User: The target is a RelE/StbE family addiction module toxin from Enterocloster: MDYKLHITEQAVEQLDWIISYLVSNLKNPTAARKLLSEIEIIYSYLESDPHIYPQCDDPFLRTKGYHKATVNHFQYVILFLIDDKSRTVYISGLFHEKENYGQKL

The starting binder is a nanobody: QVQLQESGGGLVQAGGSLRLSCAASGYSFGLYRMGWYRQAPGKEREFVAAIFFGILTEYADSVKGRFTISRDNAKNTVYLQMNSLKPEDTAVYYCAAERLFSSGLKYWGQGTQVTVSS

Here is the predicted structure of the unmutated complex.
Amino acid sequence: MDYKLHITEQAVEQLDWIISYLVSNLKNPTAARKLLSEIEIIYSYLESDPHIYPQCDDPFLRTKGYHKATVNHFQYVILFLIDDKSRTVYISGLFHEKENYGQKL
Amino acid sequence: QVQLQESGGGLVQAGGSLRLSCAASGYSFGLYRMGWYRQAPGKEREFVAAIFFGILTEYADSVKGRFTISRDNAKNTVYLQMNSLKPEDTAVYYCAAERLFSSGLKYWGQGTQVTVSS
């Protein structure tokens, strides 16, 4: 049985900001569409087997159970929690890889 | 639950213009791809245009350059500006909202008739 995705309001808002930046500021809708395509691929894998993605290296985030998926060709990471009992993946945020995202969770 | 209400349809002569509106209740941003589809009598419903993240747009080849989709976030309303209308654009036009990153959850409006006479 596949996992259900729960996308948090923060993750939705972060993606909206990034897409707007790529299209409006950088004038690059092609990159925005590619970013969305790569995120859709990751979400598809999360639905079938979220455990293919590693836990975060940061001890604070790892203790809380966070995993991360790197968005291919971009400097963004998706942080998520897995609840195997309910078979639900909680998409917690979408961050730049150099952000201090432990403080934002 | 998303509820959608179309307006702005009518009868127009070929070469004319119409603007369709789709008011969405209870939701202004986020995970929805908002779009327009159309269905002529005896034909399958076909994609016309879509907008998501308020800024990314998609168009069917048959309407590119003539139709423009846009969104007014303050009014939670999506528009379809239809210019240079042709008799083959005659159809019932449906507004749709599709939740991104989810399996198949789509909401439809009731439809508005557009008739283009020669």

How does it sit on the target?

Model: It lies against a mostly helical surface. Numbering sequentially along each chain, its CDR2 loop places Phe52 against target Leu36, Phe53 among target Leu15, Asp16, Ile19 and Leu36, Ile55 on target Val23, and Leu56 against target Ile19, Ala32 and Arg33. Binder Thr57 makes a backbone hydrogen bond with that arginine. From CDR1, Leu31 meets target Val12, while Phe101 in CDR3 rests on target Ile7, Leu15, Ile39, Glu40 and Tyr43. All structures and binding effects here are computed predictions, not experimental measurements.

User: Take that as the template, to be replaced whenever a mutant does better. What does Phe53Tyr do?

Model: Predicted binding is reduced. The phenylalanine sits in a largely nonpolar patch formed by target Leu15, Ile19 and Leu36, beside Asp16. Burying an added hydroxyl there may be costly, but the mutant cannot be placed reliably, so its contacts are unknown.

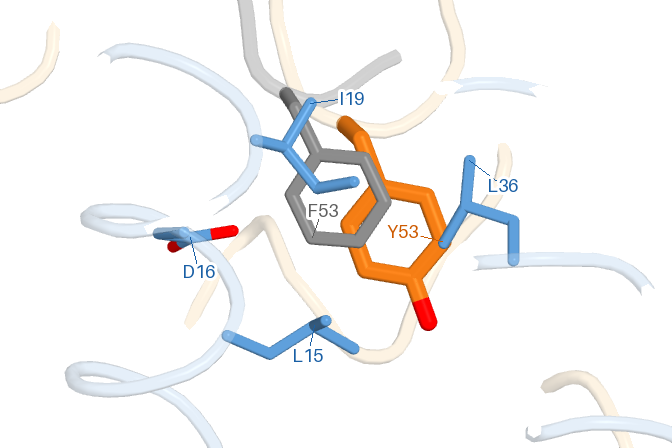
Phe53Tyr beside target Leu15, Asp16, Ile19 and Leu36, with the old side chain gray, the new one orange and target residues blue. Only one of the repeated predictions is pictured each time, with dashes for its possible hydrogen bonds; the text counts only contacts that most of the models share.

User: What about Ile55Thr?

Model: It brings a predicted gain and becomes the template. Threonine keeps the contact with target Val23 and adds Ser20, while binder Leu56 now reaches target Pro29. A side chain with both a methyl and a hydroxyl plausibly suits this boundary between nonpolar and polar surface.

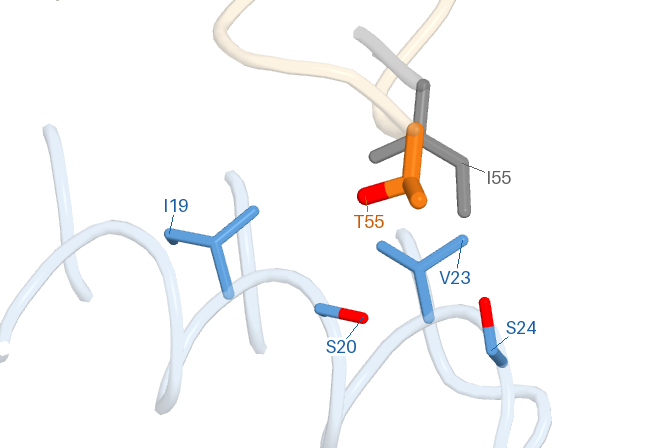
Ile55Thr with target Ile19, Ser20, Val23 and Ser24.

User: How does Leu56Asp fare?

Model: The predicted loss is large. In the template, this leucine nestles among target Ile19, Val23, Pro29, Ala32 and Arg33, whereas the mutant has no dependable placement. A short, charged side chain probably fits this greasy site poorly, even with an arginine nearby.

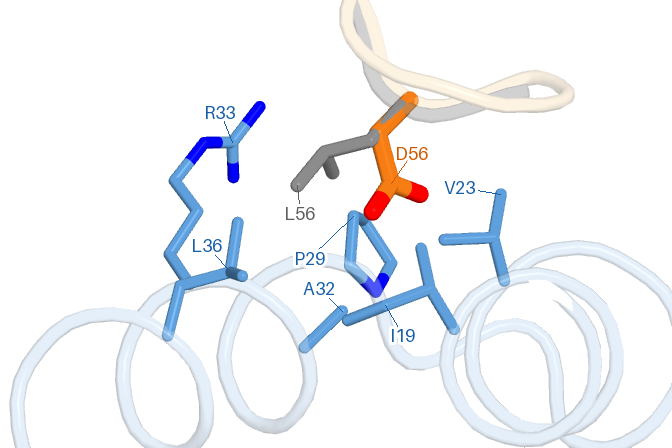
Leu56Asp laid onto the template's pose, with target Ile19, Val23, Pro29, Ala32 and Arg33.

User: And Gly30Arg + Phe52Met + Phe101Lys?

Model: Predicted binding is about unchanged, so the template stays. Where glycine only grazed target Val12, Arg30 lies against it and forms a salt bridge with target Asp16. Met52 loosens the contact with target Leu36. Lys101 keeps target Tyr43 but trades Leu15, Ile39 and Glu40 for a salt bridge with Glu47, and binder Leu100 picks up target Glu40. New charge pairs may offset lost nonpolar contact, though the individual effects cannot be separated.

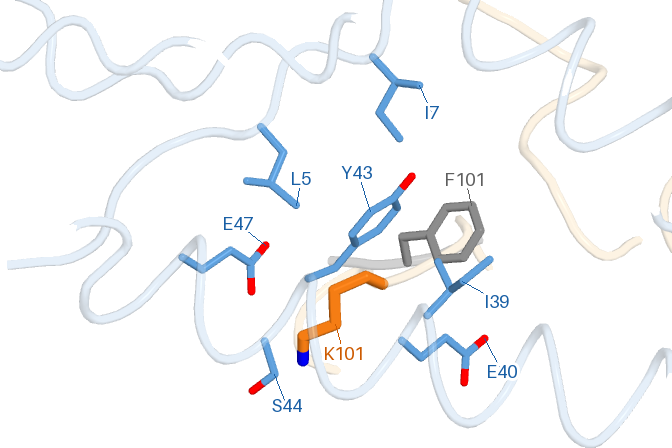
Phe101Lys with nearby target residues, including Ile39, Glu40, Tyr43 and Glu47.

User: What happens with Ser103Thr?

Model: Predicted binding stays about level, and the edit is not kept. Neither residue at this CDR3 position touches the target consistently, so the extra methyl presumably has little to act on.

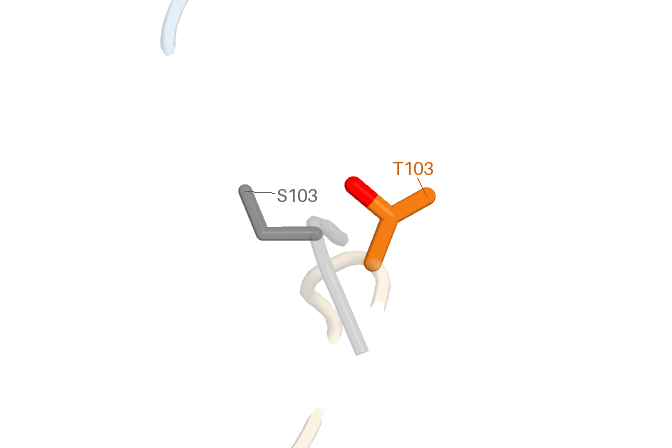
Ser103Thr, with no target residue close enough to be drawn.

User: What does Leu56Ala do?

Model: It sharply reduces predicted binding and leaves the bound arrangement uncertain. Alanine is nonpolar, but probably too short to fill the space that leucine occupies between target Ile19, Val23 and Ala32. Avoiding charge is apparently not enough here.

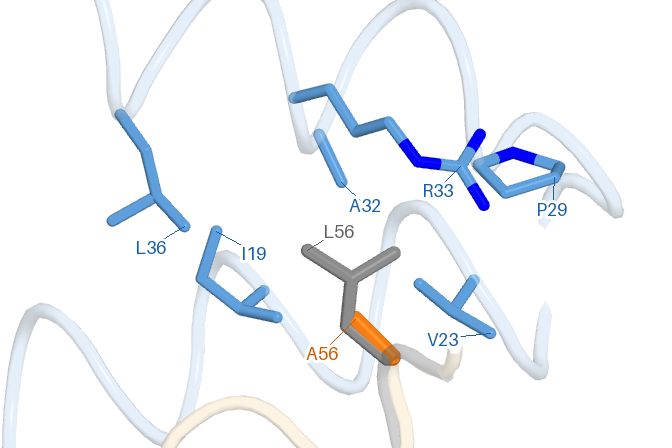
Leu56Ala overlaid on the template's pose, among target Ile19, Val23, Pro29, Ala32 and Arg33.

User: How about Phe52Trp + Thr55Gly + Ser102Gln?

Model: Together they cause a large predicted loss. In the template, Phe52 meets target Leu36, Thr55 rests on target Ser20 and Val23, and Ser102 hydrogen bonds to target Glu47. No trustworthy pose shows what replaces these contacts. Tryptophan could crowd the interface and glycine could loosen the loop, but no single edit can be blamed.

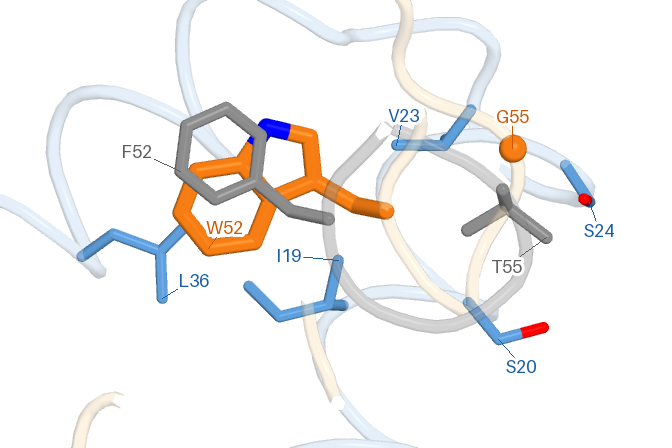
Thr55Gly and Phe52Trp with target Ile19, Ser20, Val23, Ser24 and Leu36.

User: What is the result of Phe53Lys?

Model: Predicted binding is greatly reduced. The template's ring lies against target Leu15, Asp16 and Ile19, and the mutant's position is unresolved. Lysine might in principle pair with that aspartate, but the cost of burying its charge among nonpolar neighbours likely dominates.

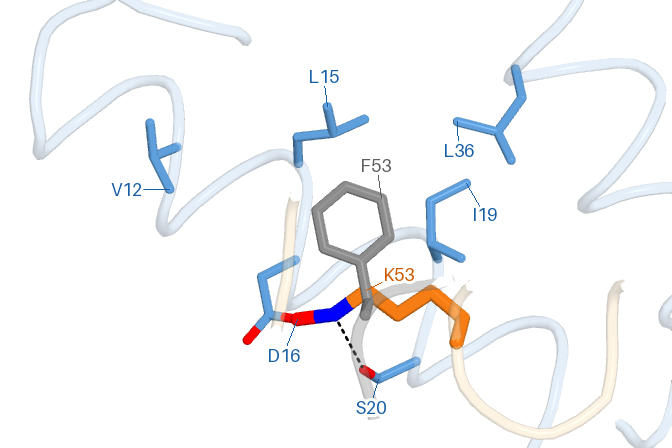
Phe53Lys with target Val12, Leu15, Asp16, Ile19, Ser20 and Leu36.

User: And Leu56Phe?

Model: This gives a large predicted loss, with no convincing pose. Phenylalanine preserves the hydrophobic character, so shape is the likelier problem: a broad, rigid ring may not fit where leucine tucks between target Ile19, Val23, Pro29, Ala32 and Arg33.

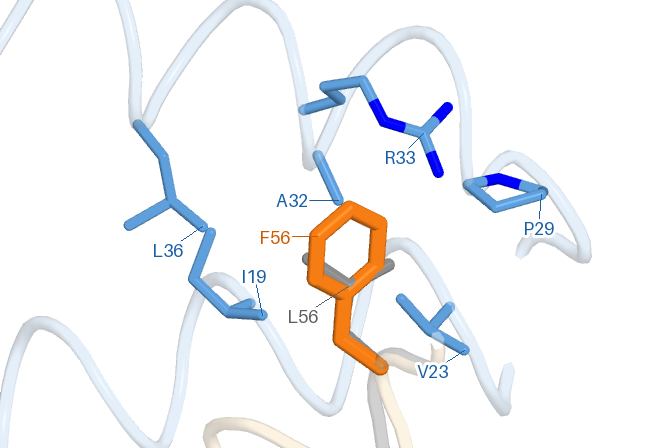
Leu56Phe with target Ile19, Val23, Pro29, Ala32, Arg33 and Leu36.

User: How does Leu56Gln compare with the template?

Model: Its predicted binding is much reduced, and its contacts cannot be assigned. Glutamine is close to leucine in size, but its amide needs hydrogen bond partners, which the side chains of target Ile19, Val23 and Ala32 cannot supply. That mismatch may explain the result.

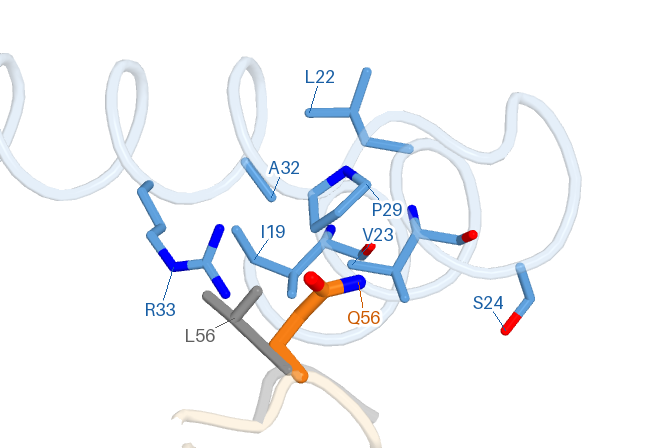
Leu56Gln laid onto the template's pose, near target Ile19, Leu22, Val23, Pro29, Ala32 and Arg33.

User: What about Leu56Glu?

Model: Again there is a large predicted loss. Glutamate reaches farther than aspartate, yet no reliable arrangement emerges to support a salt bridge with target Arg33. It probably gives up leucine's nonpolar contacts while forcing a charge away from water.

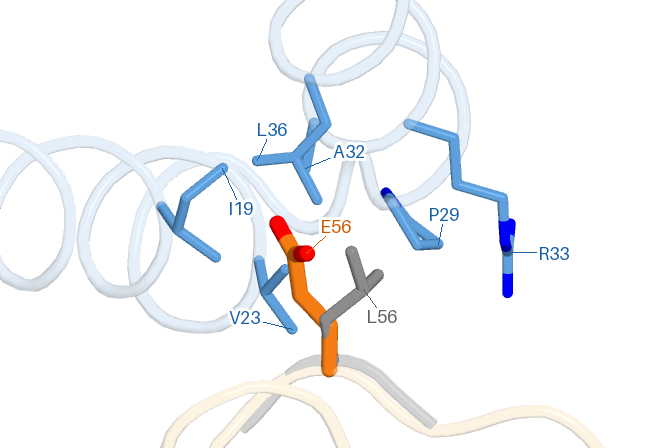
Leu56Glu superposed on the template's pose, with target Ile19, Val23, Pro29, Ala32 and Arg33.

User: And Leu56Val?

Model: Predicted binding is strongly reduced, and the mutant cannot be positioned with confidence. Valine is chemically similar, but it is a carbon shorter and branches next to the backbone. It may lack the reach to span the site from target Ile19 to Pro29 as leucine does.

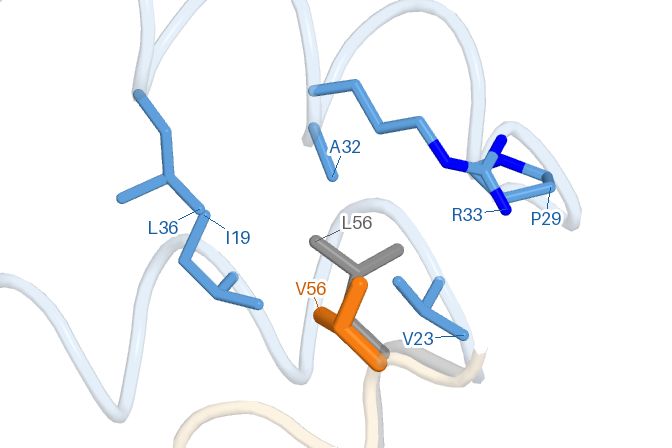
Leu56Val laid onto the template's pose, beside target Ile19, Val23, Pro29, Ala32 and Arg33.

User: What does Phe53His do?

Model: A large predicted loss follows, with no settled pose. Histidine keeps a flat ring, though a smaller and more polar one. This suggests that phenylalanine's contact with target Leu15 and Ile19 depends on hydrophobicity more than on having a ring.

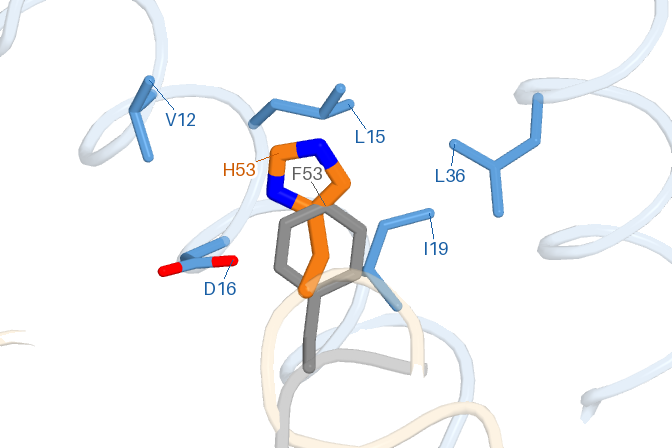
Phe53His with target Val12, Leu15, Asp16, Ile19 and Leu36.

User: How does Phe52Ile fare?

Model: Predicted binding is greatly improved, and this mutant, which also carries Thr55, becomes the template. Both the old and new side chains lean on target Leu36, so the contacts do not explain the difference. One possibility is that a less bulky residue lets CDR2 settle more comfortably.

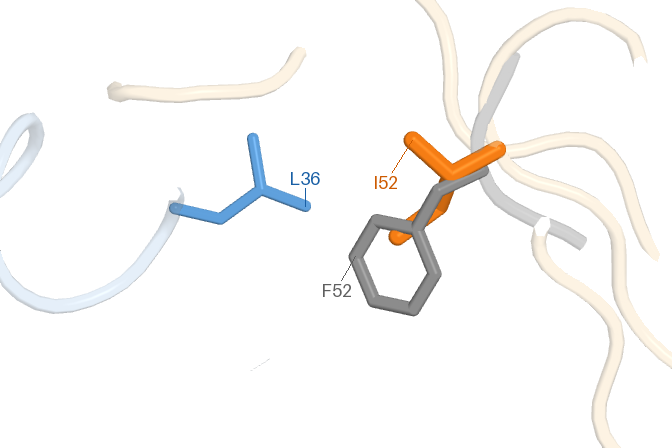
Phe52Ile next to target Leu36.

User: What happens with Phe53Leu?

Model: Predicted binding is essentially unchanged, and the template keeps phenylalanine. Leucine touches the same target residues, Leu15, Asp16 and Ile19. Binder Gly54 gains a backbone hydrogen bond to target Asp16, while binder Leu56 loses touch with target Ile19. Set beside tyrosine, lysine and histidine, this suggests that position 53 needs a sizeable, fully nonpolar side chain, aromatic or not.

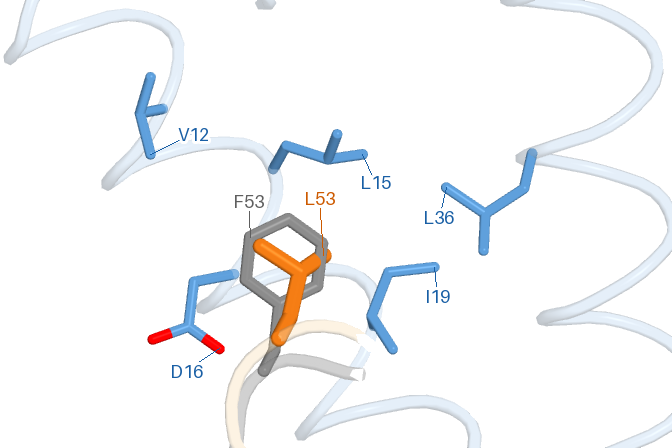
Phe53Leu with target Val12, Leu15, Asp16, Ile19 and Leu36.

User: What about Glu58Tyr?

Model: It reduces predicted binding and is dropped. Glutamate only brushes target Arg33, whereas tyrosine lies against it. The binder's own Arg33 gains a salt bridge with target Glu40, and binder Phe101 adds target Ile7 and Leu36, although binder Leu31 loses that isoleucine. These contacts do not readily explain the result. Removing a negative charge near the target's arginine may contribute.

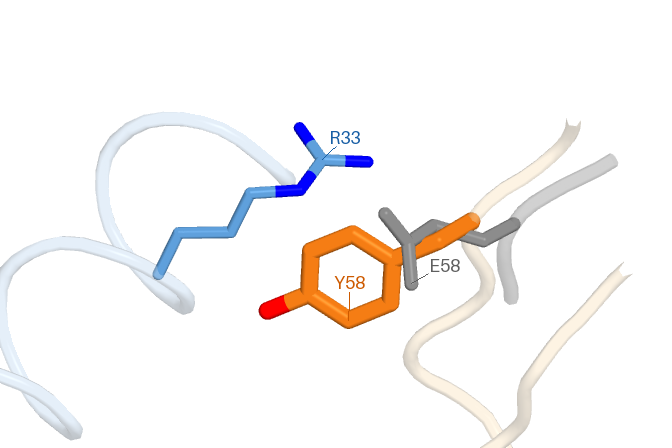
Glu58Tyr next to target Arg33.

User: And Ile52Gln + Gly54Thr + Glu98Lys?

Model: The combination yields a predicted gain and becomes the template. Gly54 scarcely met target Asp16, but Thr54 rests against it, hydrogen bonds to it through backbone and side chain, and also bonds to target Ser20. Binder Thr55 gains a hydrogen bond to that serine too. Gln52 largely withdraws from target Leu36, which binder Phe53 now contacts, and position 98 makes no steady contact before or after. The hydrogen bond network is a plausible cause, but no mutant isolates any of these edits.

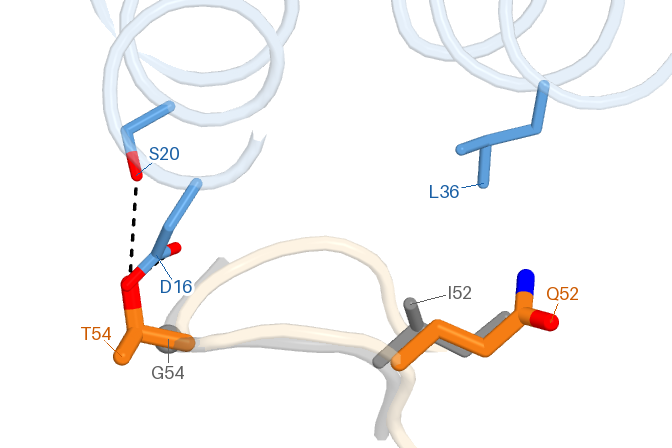
Gly54Thr and Ile52Gln with target Asp16, Ser20 and Leu36.

User: What does Leu31Thr + Leu56Tyr + Thr57Ile do?

Model: Predicted binding is heavily reduced. Thr31 gives up leucine's contacts with target Ile7 and Val12, and Ile57 loses the backbone hydrogen bond to target Arg33. Tyr56 hydrogen bonds to that arginine and touches target Ala32 and Leu36, but leaves Ile19, Val23 and Pro29. Binder Phe29 gains contact with target Asp16, while binder Phe53 loses target Ile19, and binder Thr54 loses its close fit against target Asp16 and its bond to Ser20. CDR2 seems to shift, though responsibility cannot be divided among the edits.

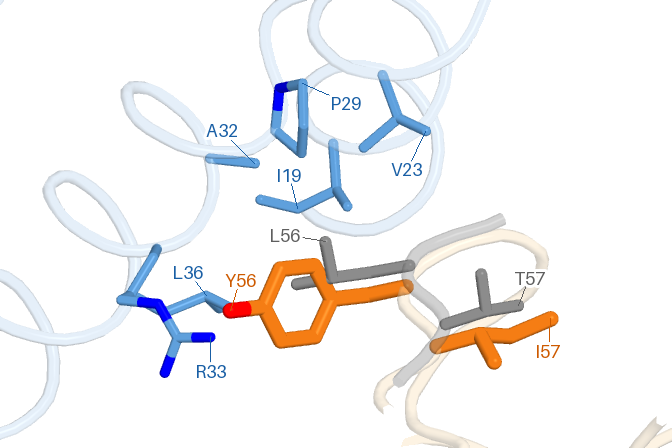
Leu56Tyr and Thr57Ile with target Ile19, Val23, Pro29, Ala32, Arg33 and Leu36.

User: Which design is best overall?

Model: It is the template carrying Phe52Gln + Gly54Thr + Ile55Thr + Glu98Lys relative to the start. Its predicted binding is greatly improved over the starting design, and its interface is modelled with confidence.

Its sequence is: QVQLQESGGGLVQAGGSLRLSCAASGYSFGLYRMGWYRQAPGKEREFVAAIQFTTLTEYADSVKGRFTISRDNAKNTVYLQMNSLKPEDTAVYYCAAKRLFSSGLKYWGQGTQVTVSS

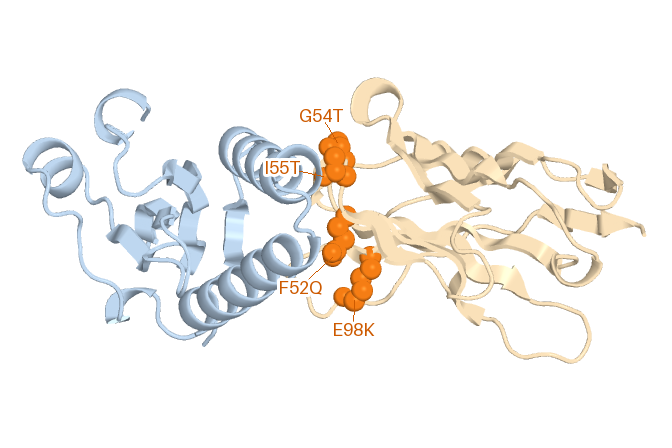
The whole final complex, with the target pale blue, the binder pale orange and side chains that differ from the start as orange spheres.

User: What does this target want from a binder?

Model: The predictions favor a closely fitted nonpolar core in CDR2 with hydrogen bonds along its edge. Binder position 56 prefers leucine, set among target Ile19, Val23, Pro29, Ala32 and Arg33, over every smaller, aromatic, polar or charged replacement tried. Position 53 takes phenylalanine or leucine against target Leu15 and Ile19. Beside that core, the best design has threonines at 54 and 55 engaging target Asp16 and Ser20. At 52, isoleucine is much preferred to phenylalanine, and glutamine is accepted in combination.

The best design also retains Leu31 on target Ile7 and Val12, Thr57's backbone bond to target Arg33, and Phe101 on target Leu15, Ile39, Glu40 and Tyr43, though none is tested alone. The predictions argue against replacing Leu56, putting polar groups at 53 or tyrosine at 58, and assuming that extra contacts or salt bridges will make a better binder.